# Editing an antibody Fv against a 2Fe-2S ferredoxin-type protein

The target is a 2Fe-2S ferredoxin-type domain-containing protein from Alteromonadaceae, possibly one domain of a longer chain. Its binding site combines N-terminal strands and their connecting turn, the end of a helix, and the C-terminal tail.

Target sequence: MSQQEGRVIAGGIEVVVDGHHKSILEAYEQAGFTPEFHCREGVCGACRTTLVKGEVEYTQSPLANIPKGQILSCCSKPKGTIEVAELPPFKRKIA

Starting Fv: VH: QITLKESGPTLVKPTQTLTLTCTFSGFSLSTSGIGVSWIRQPPGKALEWLASINSADAKAYNPSLKSRLTVTKDTSKNQVVLTMTNMDPVDTATYYCAREDGSGLDYWGQGTLVTVSS VL: DIQMTQSPSSLSTSVGDRVTITCRASQDVESAVAWYQQKPGKAPKLLIYDASSLQSGVASRFSGSGSGTDFTFTISSLQPEDVATYFCQQLYSPYLTFGQGTKLEIK

In silico complex, binder last:
């Protein structure tokens, strides 16, 4: 592993978030997951997920009200290893 | 021609850690959508998936075995390594590595029988 | 997690017969199902992917169908070389799971 890399864990799944990713959501997409987001609606609400353990760093300006225990995957990166309650749906890429 | 081959010890004592290496040729783990999976099969029994790793370094582990498994890759060496801790006689099986191309496990190694015995 | 229930567990039939093996997923897996053939002492071989697509180099007597939860694998006319154990597998989840296998024998 090069650079300071973060990880998102849910059950038996590990997703690496490194310096090439702008956010957890981008790392999910590269790994084959299909996260939801509502960019056309001003974003943020659809990319919420439950943080079980660990902390994240936000990459954008101060956030609107985020319910306790939740994070916005579209504008955050993990500080080290974090655990979330669920991952987006997975879609295997056909080569 | 795509090939995979499993290597490592064939006899392991209970409580020891098993390390298996999958060495492959004819494809790269840098290719999007490509992964490698580890599967085991006790003699005469069903296939059991253990772990997978893909080109994006995403990993998946069989939930019943997750605490014992680690999978890593070395893309430059065309290798994937499986580590399984605390081996027990019930873990005696043939261990396979296989390529996943998004549609299925299309190429398999020949397998290596690992016997766990005192 | 997603269970794949395969039936029958074994069958014995005659050369030339039509063979049907079924696999049921515990939840909707769309078409993300593969079928494998395993001969004694050998690694499995992929025959069918995406529920119904024939892998390159596989004989046309093999076919698959289904979507959602119910899947069928068929050998249209059994040949002596088809004696093997057959497995279904779902690939919908990042957690891969196999059916328990169907041992096929010739009378």
């Amino acid at each position: 592993m090069s650079q300071q890399e973060g990880r998102v864990i849910a059950g038996g799944i590990e997703v690496v978030v490194d310096g090439h990713h702008k956010s957890i959501l981008e790392a999910y997409e590269q790994a084959g997951f299909t996260p939801e987001f509502h960019c056309r609606e001003g974003v943020c609400g659809a990319c919420r997920t439950t943080l079980v353990k660990g902390e994240v760093e936000y990459t954008q300006s101060p956030l609107a009200n985020i319910p306790k225990g939740q994070i916005l995957s579209c504008c955050s990166k993990p500080k080290g290893t974090i655990e979330v309650a669920e991952l987006p749906p997975f879609k295997r890429k056909i080569a | 021609q795509i090939t995979l081959k499993e290597s490592g010890p064939t006899l392991v004592k209970p409580t020891q850690t098993l390390t298996l290496t999958c060495t492959f040729s004819g494809f790269s783990l840098s290719t999007s959508g490509i992964g490698v999976s580890w599967i085991r099969q006790p003699p005469g029994k069903a296939l059991e998936w253990l772990a997978s790793i893909n080109s994006a370094d995403a990993k998946a582990y069989n939930p019943s075995l997750k605490s014992r498994l680690t999978v890593t890759k070395d893309t430059s060496k065309n290798q994937v390594v499986l580590t399984m801790t605390n081996m027990d006689p019930v873990d005696t099986a043939t261990y396979y590595c296989a390529r996943e191309d998004g549609s299925g496990l299309d190429y398999w190694g020949q397998g290596t029988l690992v016997t766990v015995s005192s | 997690d997603i269970q794949m229930t395969q039936s029958p567990s074994s069958l014995s039939t005659s050369v030339g017969d039509r063979v049907t093996i079924t696999c049921r997923a515990s939840q909707d897996v769309e078409s993300a199902v593969a079928w494998y053939q395993q001969k004694p002492g050998k690694a499995p071989k992929l025959l069918i992917y995406d529920a119904s697509s024939l892998q390159s180099g596989v004989a046309s007597r093999f076919s698959g169908s289904g979507s959602g939860t119910d899947f069928t694998f068929t050998i249209s006319s059994l040949q002596p070389e088809d004696v093997a154990t057959y497995f279904c597998q779902q690939l919908y989840s990042p957690y891969l799971t196999f059916g328990q296998g169907t041992k096929l024998e010739i009378k």

The strands and turn supply Arg7, Ala10 through Glu14, and Val16. The helix presents Gln30 and Ala31, followed by Phe33, and the basic tail runs from Phe90 to Ala95.

Binder residues carry H: or L: for the heavy or light chain, and target residues have no prefix. Numbering is sequential along each chain. Every structure and binding effect described here is computed rather than measured. Each design is compared with its parent, the best design so far.

## Design 1: H:Gly102Trp and H:Ser103Thr

Both edits lie in CDR-H3, where H:Gly102 grazes Arg92 and Lys93, and H:Ser103 grazes Ile94. The pair is predicted to stabilize the complex and is carried forward.

The tryptophan rests against Arg92 and Lys93, while the threonine makes no lasting contact. H:Glu100 stops packing against Arg92, and H:Asp101 loses its backbone hydrogen bond with Ala95. Aromatic rings suit basic side chains, but neither edit can be credited separately.

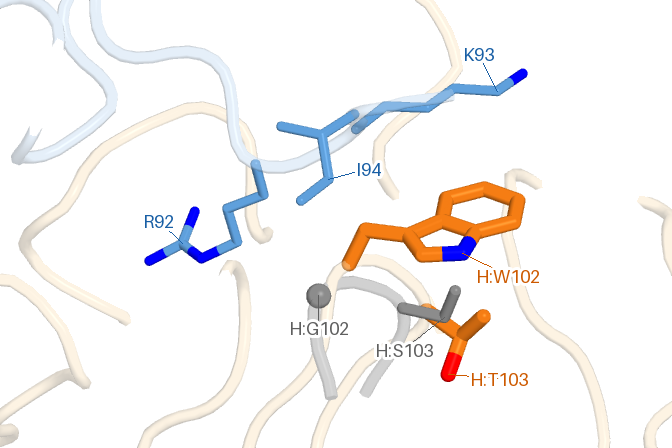
H:Gly102Trp and H:Ser103Thr beside Arg92, Lys93 and Ile94, with old side chains gray, new ones orange and target residues blue. Throughout, dashed lines are the polar contacts of just the one model drawn; the text goes by what most predictions agree on, which may be fewer bonds.

## Design 2: H:Ala56Leu and H:Ala58Met

In CDR-H2, H:Ala56 sits against Gln30 and Ala31, while H:Ala58 only brushes Glu14 and Ala31. Enlarging both is predicted to stabilize the complex, and this design becomes the parent.

Leucine keeps the same partners, whereas methionine reaches Phe33 and Phe90. H:Asp57 gains a salt bridge with Arg7, and packing grows at Gly12 and Glu14, though H:Asn54 loses its hydrogen bond to Ala31. A flexible, nonpolar chain covering the phenylalanines is a plausible contributor.

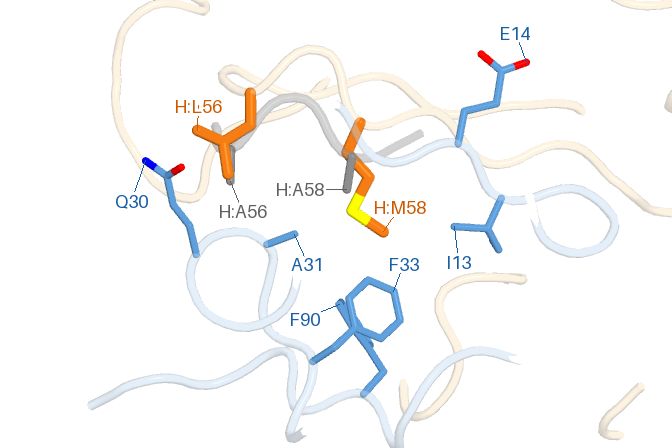
H:Ala56Leu and H:Ala58Met with Gln30, Ala31, Phe33 and Phe90.

## Design 3: H:Leu56Val

This edit shortens the leucine lying against Gln30 and Ala31. Predicted stability is essentially unchanged, so the parent stays.

Valine touches the same residues, while H:Met58 adds contact with Ala31 and H:Tyr61 with Glu14. The helix end seems to accept either aliphatic shape.

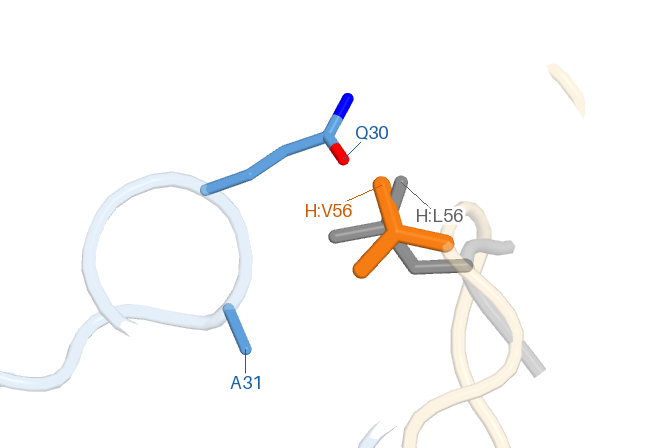
H:Leu56Val beside Gln30 and Ala31.

## Design 4: H:Glu100Asp and L:Tyr95Val

H:Glu100 in CDR-H3 forms a salt bridge with Arg92. L:Tyr95 in CDR-L3 covers Gly12 and Ile13 and hydrogen-bonds to the Gly12 backbone. Together the edits are predicted to destabilize the complex greatly, and neither is kept.

Aspartate preserves the salt bridge, but valine reaches only Ile13. H:Asp57 trades its Arg7 salt bridge for a backbone bond with Val16 and approaches the like-charged Asp18, while L:Ser93 loses its bond to Arg92. Shorter side chains may shift the whole interface.

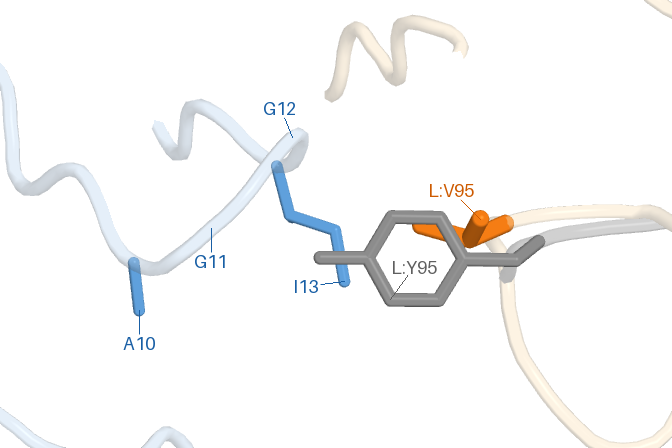
L:Tyr95Val beside Ala10, Gly11, Gly12 and Ile13.

## Design 5: H:Lys59His

H:Lys59 in CDR-H2 lies along Glu14 and pairs with its backbone, close to the similarly positive Arg7. The prediction for histidine is a strongly destabilized complex, so lysine stays.

The backbone bond survives, but the Glu14 packing disappears, as do the H:Asp57 bridge to Arg7 and the L:Pro94 contact with Phe33. Lysine's long chain may be worth more than any repulsion costs.

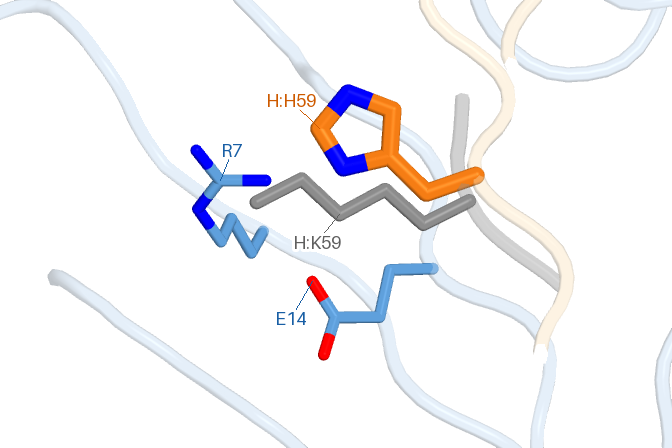
H:Lys59His with Arg7 and Glu14.

## Design 6: L:Tyr95Phe and L:Leu96Phe

In CDR-L3, L:Tyr95 hydrogen-bonds to Gly12 and covers it and Ile13, while L:Leu96 just reaches Arg92. The edits are predicted to destabilize the complex severely and are dropped.

L:Phe95 retains the packing without the hydrogen bond, and L:Phe96 presses against Arg92. Either the missing hydroxyl or extra bulk beside the arginine could be responsible.

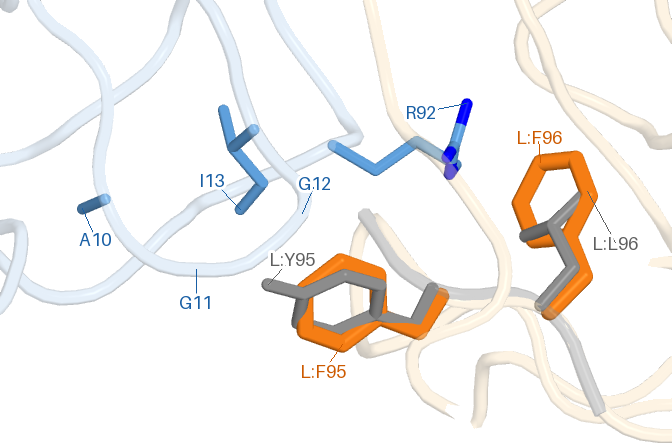
L:Tyr95Phe and L:Leu96Phe with Gly12, Ile13 and Arg92.

## Design 7: L:Glu30Lys and L:Pro94Ser

L:Glu30 in CDR-L1 forms a salt bridge with Lys91, and L:Pro94 in CDR-L3 nestles among Ile13, Phe33 and Phe90. A large destabilization is predicted, and the parent stands.

No reliable bound arrangement emerges, so new contacts are unknown. Reversing the charge beside Lys91 and putting a polar residue on a hydrophobic patch are both plausible costs.

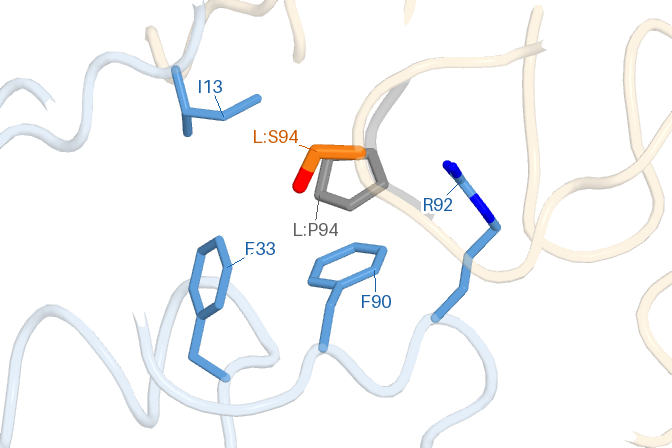
L:Pro94Ser overlaid on the parent's pose, with Ile13, Phe33 and Phe90.

## Design 8: H:Trp102Ser and L:Tyr95Phe

H:Trp102 leans on Arg92 and Lys93, and L:Tyr95 holds the turn at Gly12 and Ile13. These edits leave predicted stability about level and are not adopted.

Serine contacts Ile94 and hydrogen-bonds to the Ala95 backbone, while phenylalanine again keeps only the packing. This points toward L:Leu96Phe as the problem in design 6, although serine could be offsetting a cost of the lost hydroxyl.

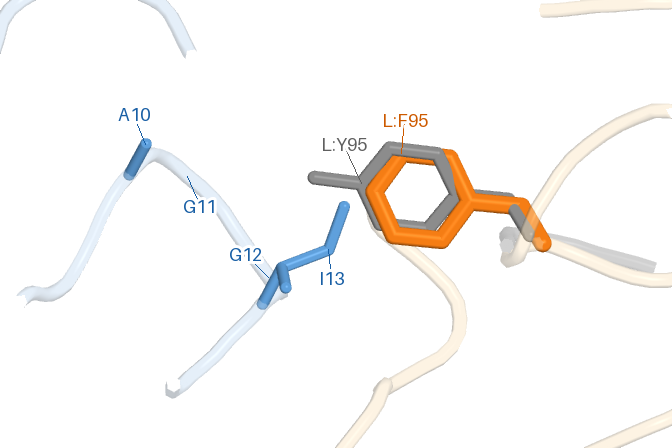
L:Tyr95Phe beside Ala10, Gly11, Gly12 and Ile13.

## Design 9: H:Leu56Ala

The leucine against Gln30 and Ala31 reverts to alanine. The complex is predicted to be about as stable as before, and the parent keeps leucine.

Alanine touches both residues, and the H:Asn54 bond to Ala31 returns. Because leucine is dispensable, the gain in design 2 most likely comes from H:Met58.

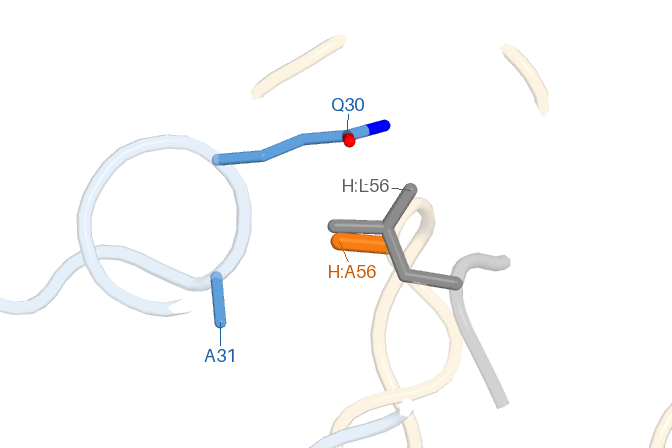
H:Leu56Ala beside Gln30 and Ala31.

## Design 10: H:Glu100Gln

The glutamate paired with Arg92 becomes a neutral amide of similar size. This alone is predicted to destabilize the complex greatly, so glutamate remains.

The Fv cannot be placed on the target with confidence. Since the shape hardly changes, the negative charge is probably what matters.

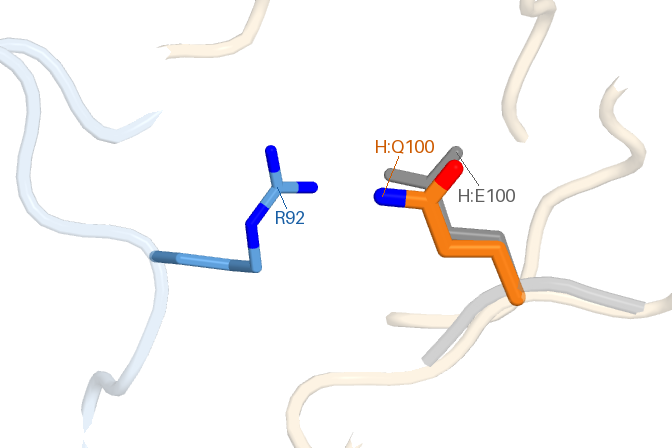
H:Glu100Gln overlaid on the parent's pose, with Arg92.

## Design 11: H:Lys59Glu and L:Asp50Tyr

H:Lys59 runs alongside Glu14 near Arg7, and L:Asp50 in CDR-L2 forms a salt bridge with Lys93. The modelled complex is sharply destabilized, and both edits are discarded.

The binding geometry is uncertain. Glutamate might attract Arg7 but repel Glu14, while tyrosine removes a countercharge for Lys93. Their effects cannot be separated.

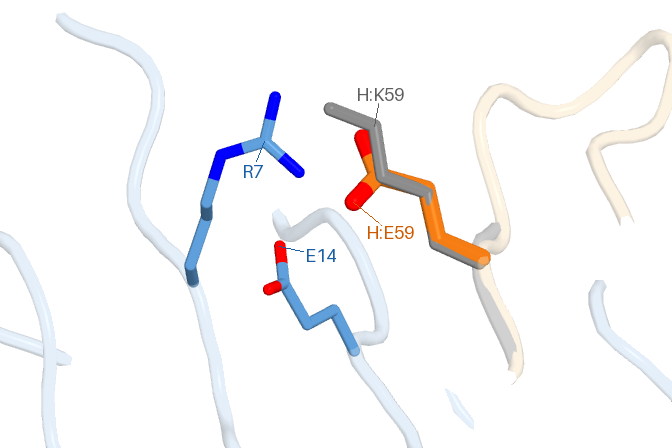
H:Lys59Glu overlaid on the parent's pose, with Arg7 and Glu14.

## Design 12: H:Lys59Ile and H:Tyr61Leu

In CDR-H2, H:Lys59 meets Glu14 and H:Tyr61 meets Gly12, each through packing and backbone pairing. Replacing them is predicted to destabilize the complex, so the parent is retained.

The backbone bonds persist without the packing. H:Asp57 again loses Arg7, and framework residue H:Lys66 leaves Gly12. Backbone pairing apparently benefits from suitable side chains around it.

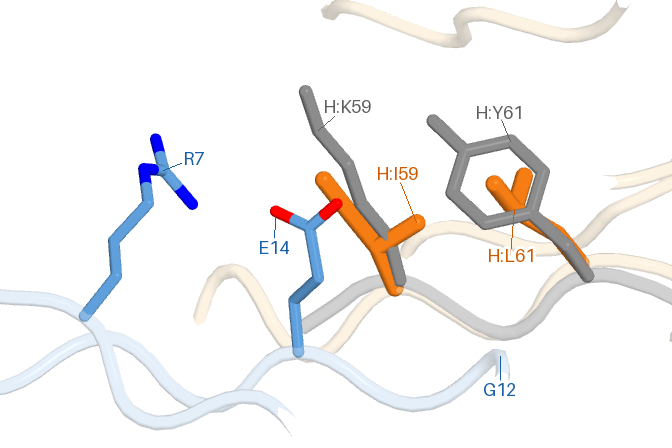
H:Lys59Ile and H:Tyr61Leu with Arg7, Gly12 and Glu14.

## Design 13: H:Met58Tyr and L:Leu91Tyr

H:Met58 covers Phe33 and Phe90, while L:Leu91 in CDR-L3 touches Arg92 and hydrogen-bonds to it through the backbone. The tyrosines are predicted to destabilize the complex heavily and are set aside.

There is no dependable structure to inspect. Bulky, rigid rings may fit poorly at either position.

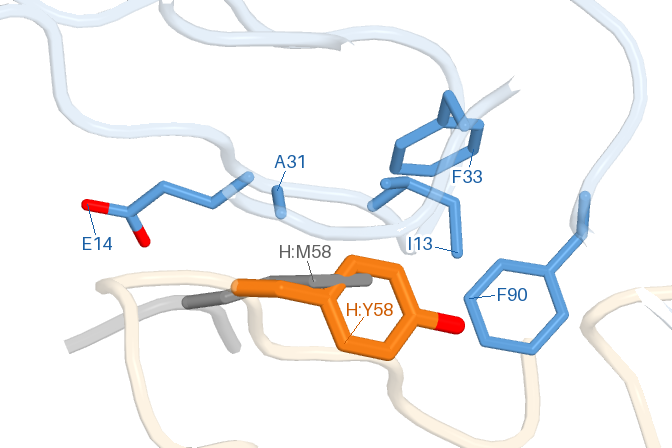
H:Met58Tyr with Ile13, Phe33 and Phe90.

## Design 14: H:Ala60Glu and L:Pro94Phe

H:Ala60 in CDR-H2 skims Gly12 and Ile13, and L:Pro94 fits against Ile13, Phe33 and Phe90. Strong destabilization is predicted, leaving the parent in place.

The new contacts are unresolved. Glutamate may bring charge into a tight space, or phenylalanine may overfill the proline's niche and reshape its loop.

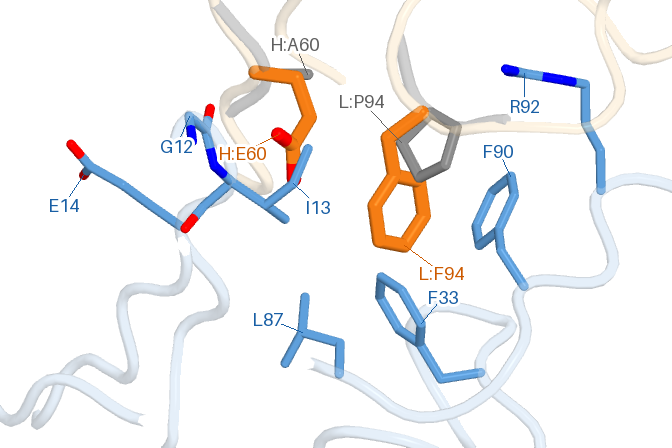
L:Pro94Phe and H:Ala60Glu overlaid on the parent's pose, with Gly12, Ile13, Phe33 and Phe90.

## Design 15: H:Trp102Gly

The tryptophan against Arg92 and Lys93 reverts to glycine. Removing the ring is predicted to stabilize the complex, making this the new parent.

Glycine makes only glancing contact, but H:Asp101 regains its backbone bond with Ala95. H:Thr103 now packs against Ile94, and H:Ile34 in CDR-H1 against Ala95. The ring probably keeps the tail from settling against these neighbors, which suggests that threonine is the useful edit in design 1.

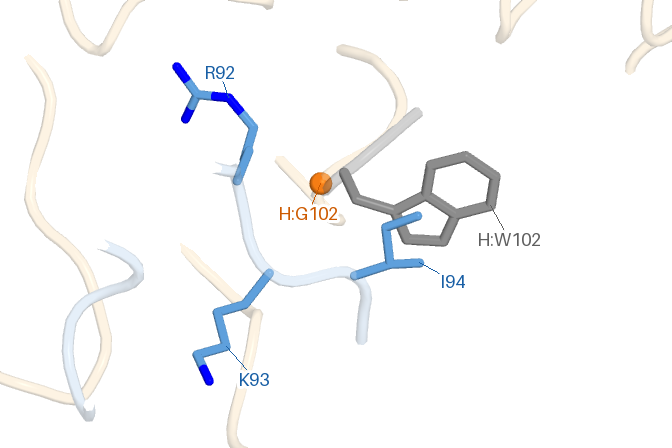
H:Trp102Gly beside Arg92, Lys93 and Ile94.

## Design 16: H:Glu100His and L:Tyr92His

H:Glu100 pairs with Arg92, while L:Tyr92 in CDR-L3 lightly touches Phe90. The histidines are predicted to destabilize the complex greatly and are not kept.

No trustworthy binding mode appears. Loss of the negative charge could suffice, as in design 10, though the light-chain edit may contribute.

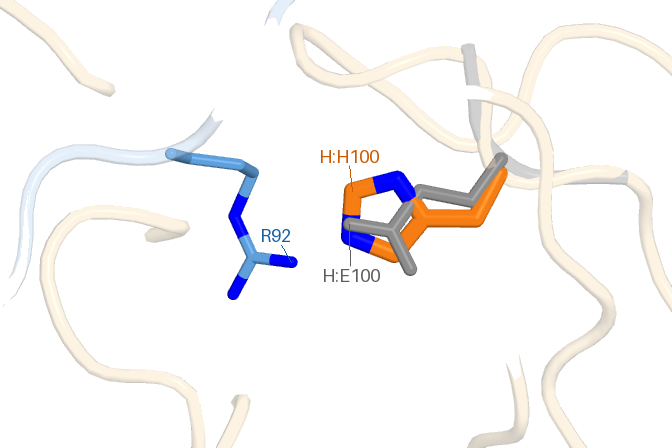
H:Glu100His overlaid on the parent's pose, with Arg92.

## The resulting Fv

Design 15 is the best overall, carrying H:Ala56Leu, H:Ala58Met and H:Ser103Thr. Its complex is predicted to be far more stable than the starting one, with a confidently modelled interface.

Final Fv: VH: QITLKESGPTLVKPTQTLTLTCTFSGFSLSTSGIGVSWIRQPPGKALEWLASINSLDMKAYNPSLKSRLTVTKDTSKNQVVLTMTNMDPVDTATYYCAREDGTGLDYWGQGTLVTVSS VL: DIQMTQSPSSLSTSVGDRVTITCRASQDVESAVAWYQQKPGKAPKLLIYDASSLQSGVASRFSGSGSGTDFTFTISSLQPEDVATYFCQQLYSPYLTFGQGTKLEIK

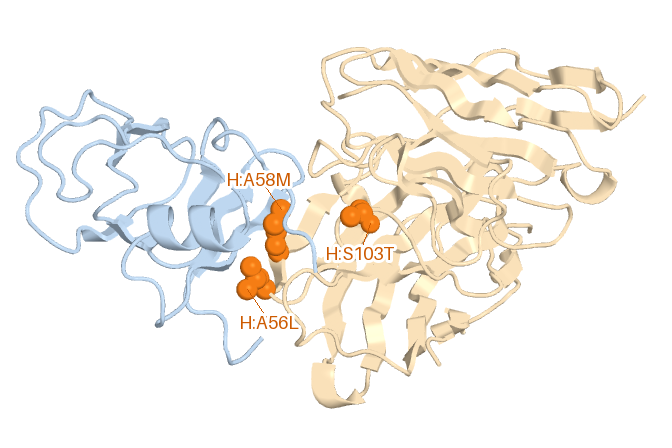
The whole final complex, with the target pale blue, the binder pale orange and side chains that differ from the start as orange spheres.

## What this target wants from a binder

At the basic tail, the predictions favor an acidic partner for Arg92, supplied by H:Glu100. They prefer glycine to tryptophan at H:102, apparently so that H:Asp101 and H:Thr103 can engage Ala95 and Ile94.

On the Phe33 and Phe90 patch, they favor flexible, nonpolar H:Met58 beside compact L:Pro94. Along the strand and turn, they favor backbone pairing supported by long H:Lys59, aromatic rings at H:61 and L:95, and H:Asp57 facing Arg7. Position H:56 accepts alanine, valine or leucine.

The clearest changes to avoid are neutralizing H:Glu100 and replacing H:Lys59. Replacing L:Pro94, adding rings at H:58, L:91 or L:96, and removing the light-chain acids facing Lys91 and Lys93 also look unfavorable, though those predictions rest on paired edits.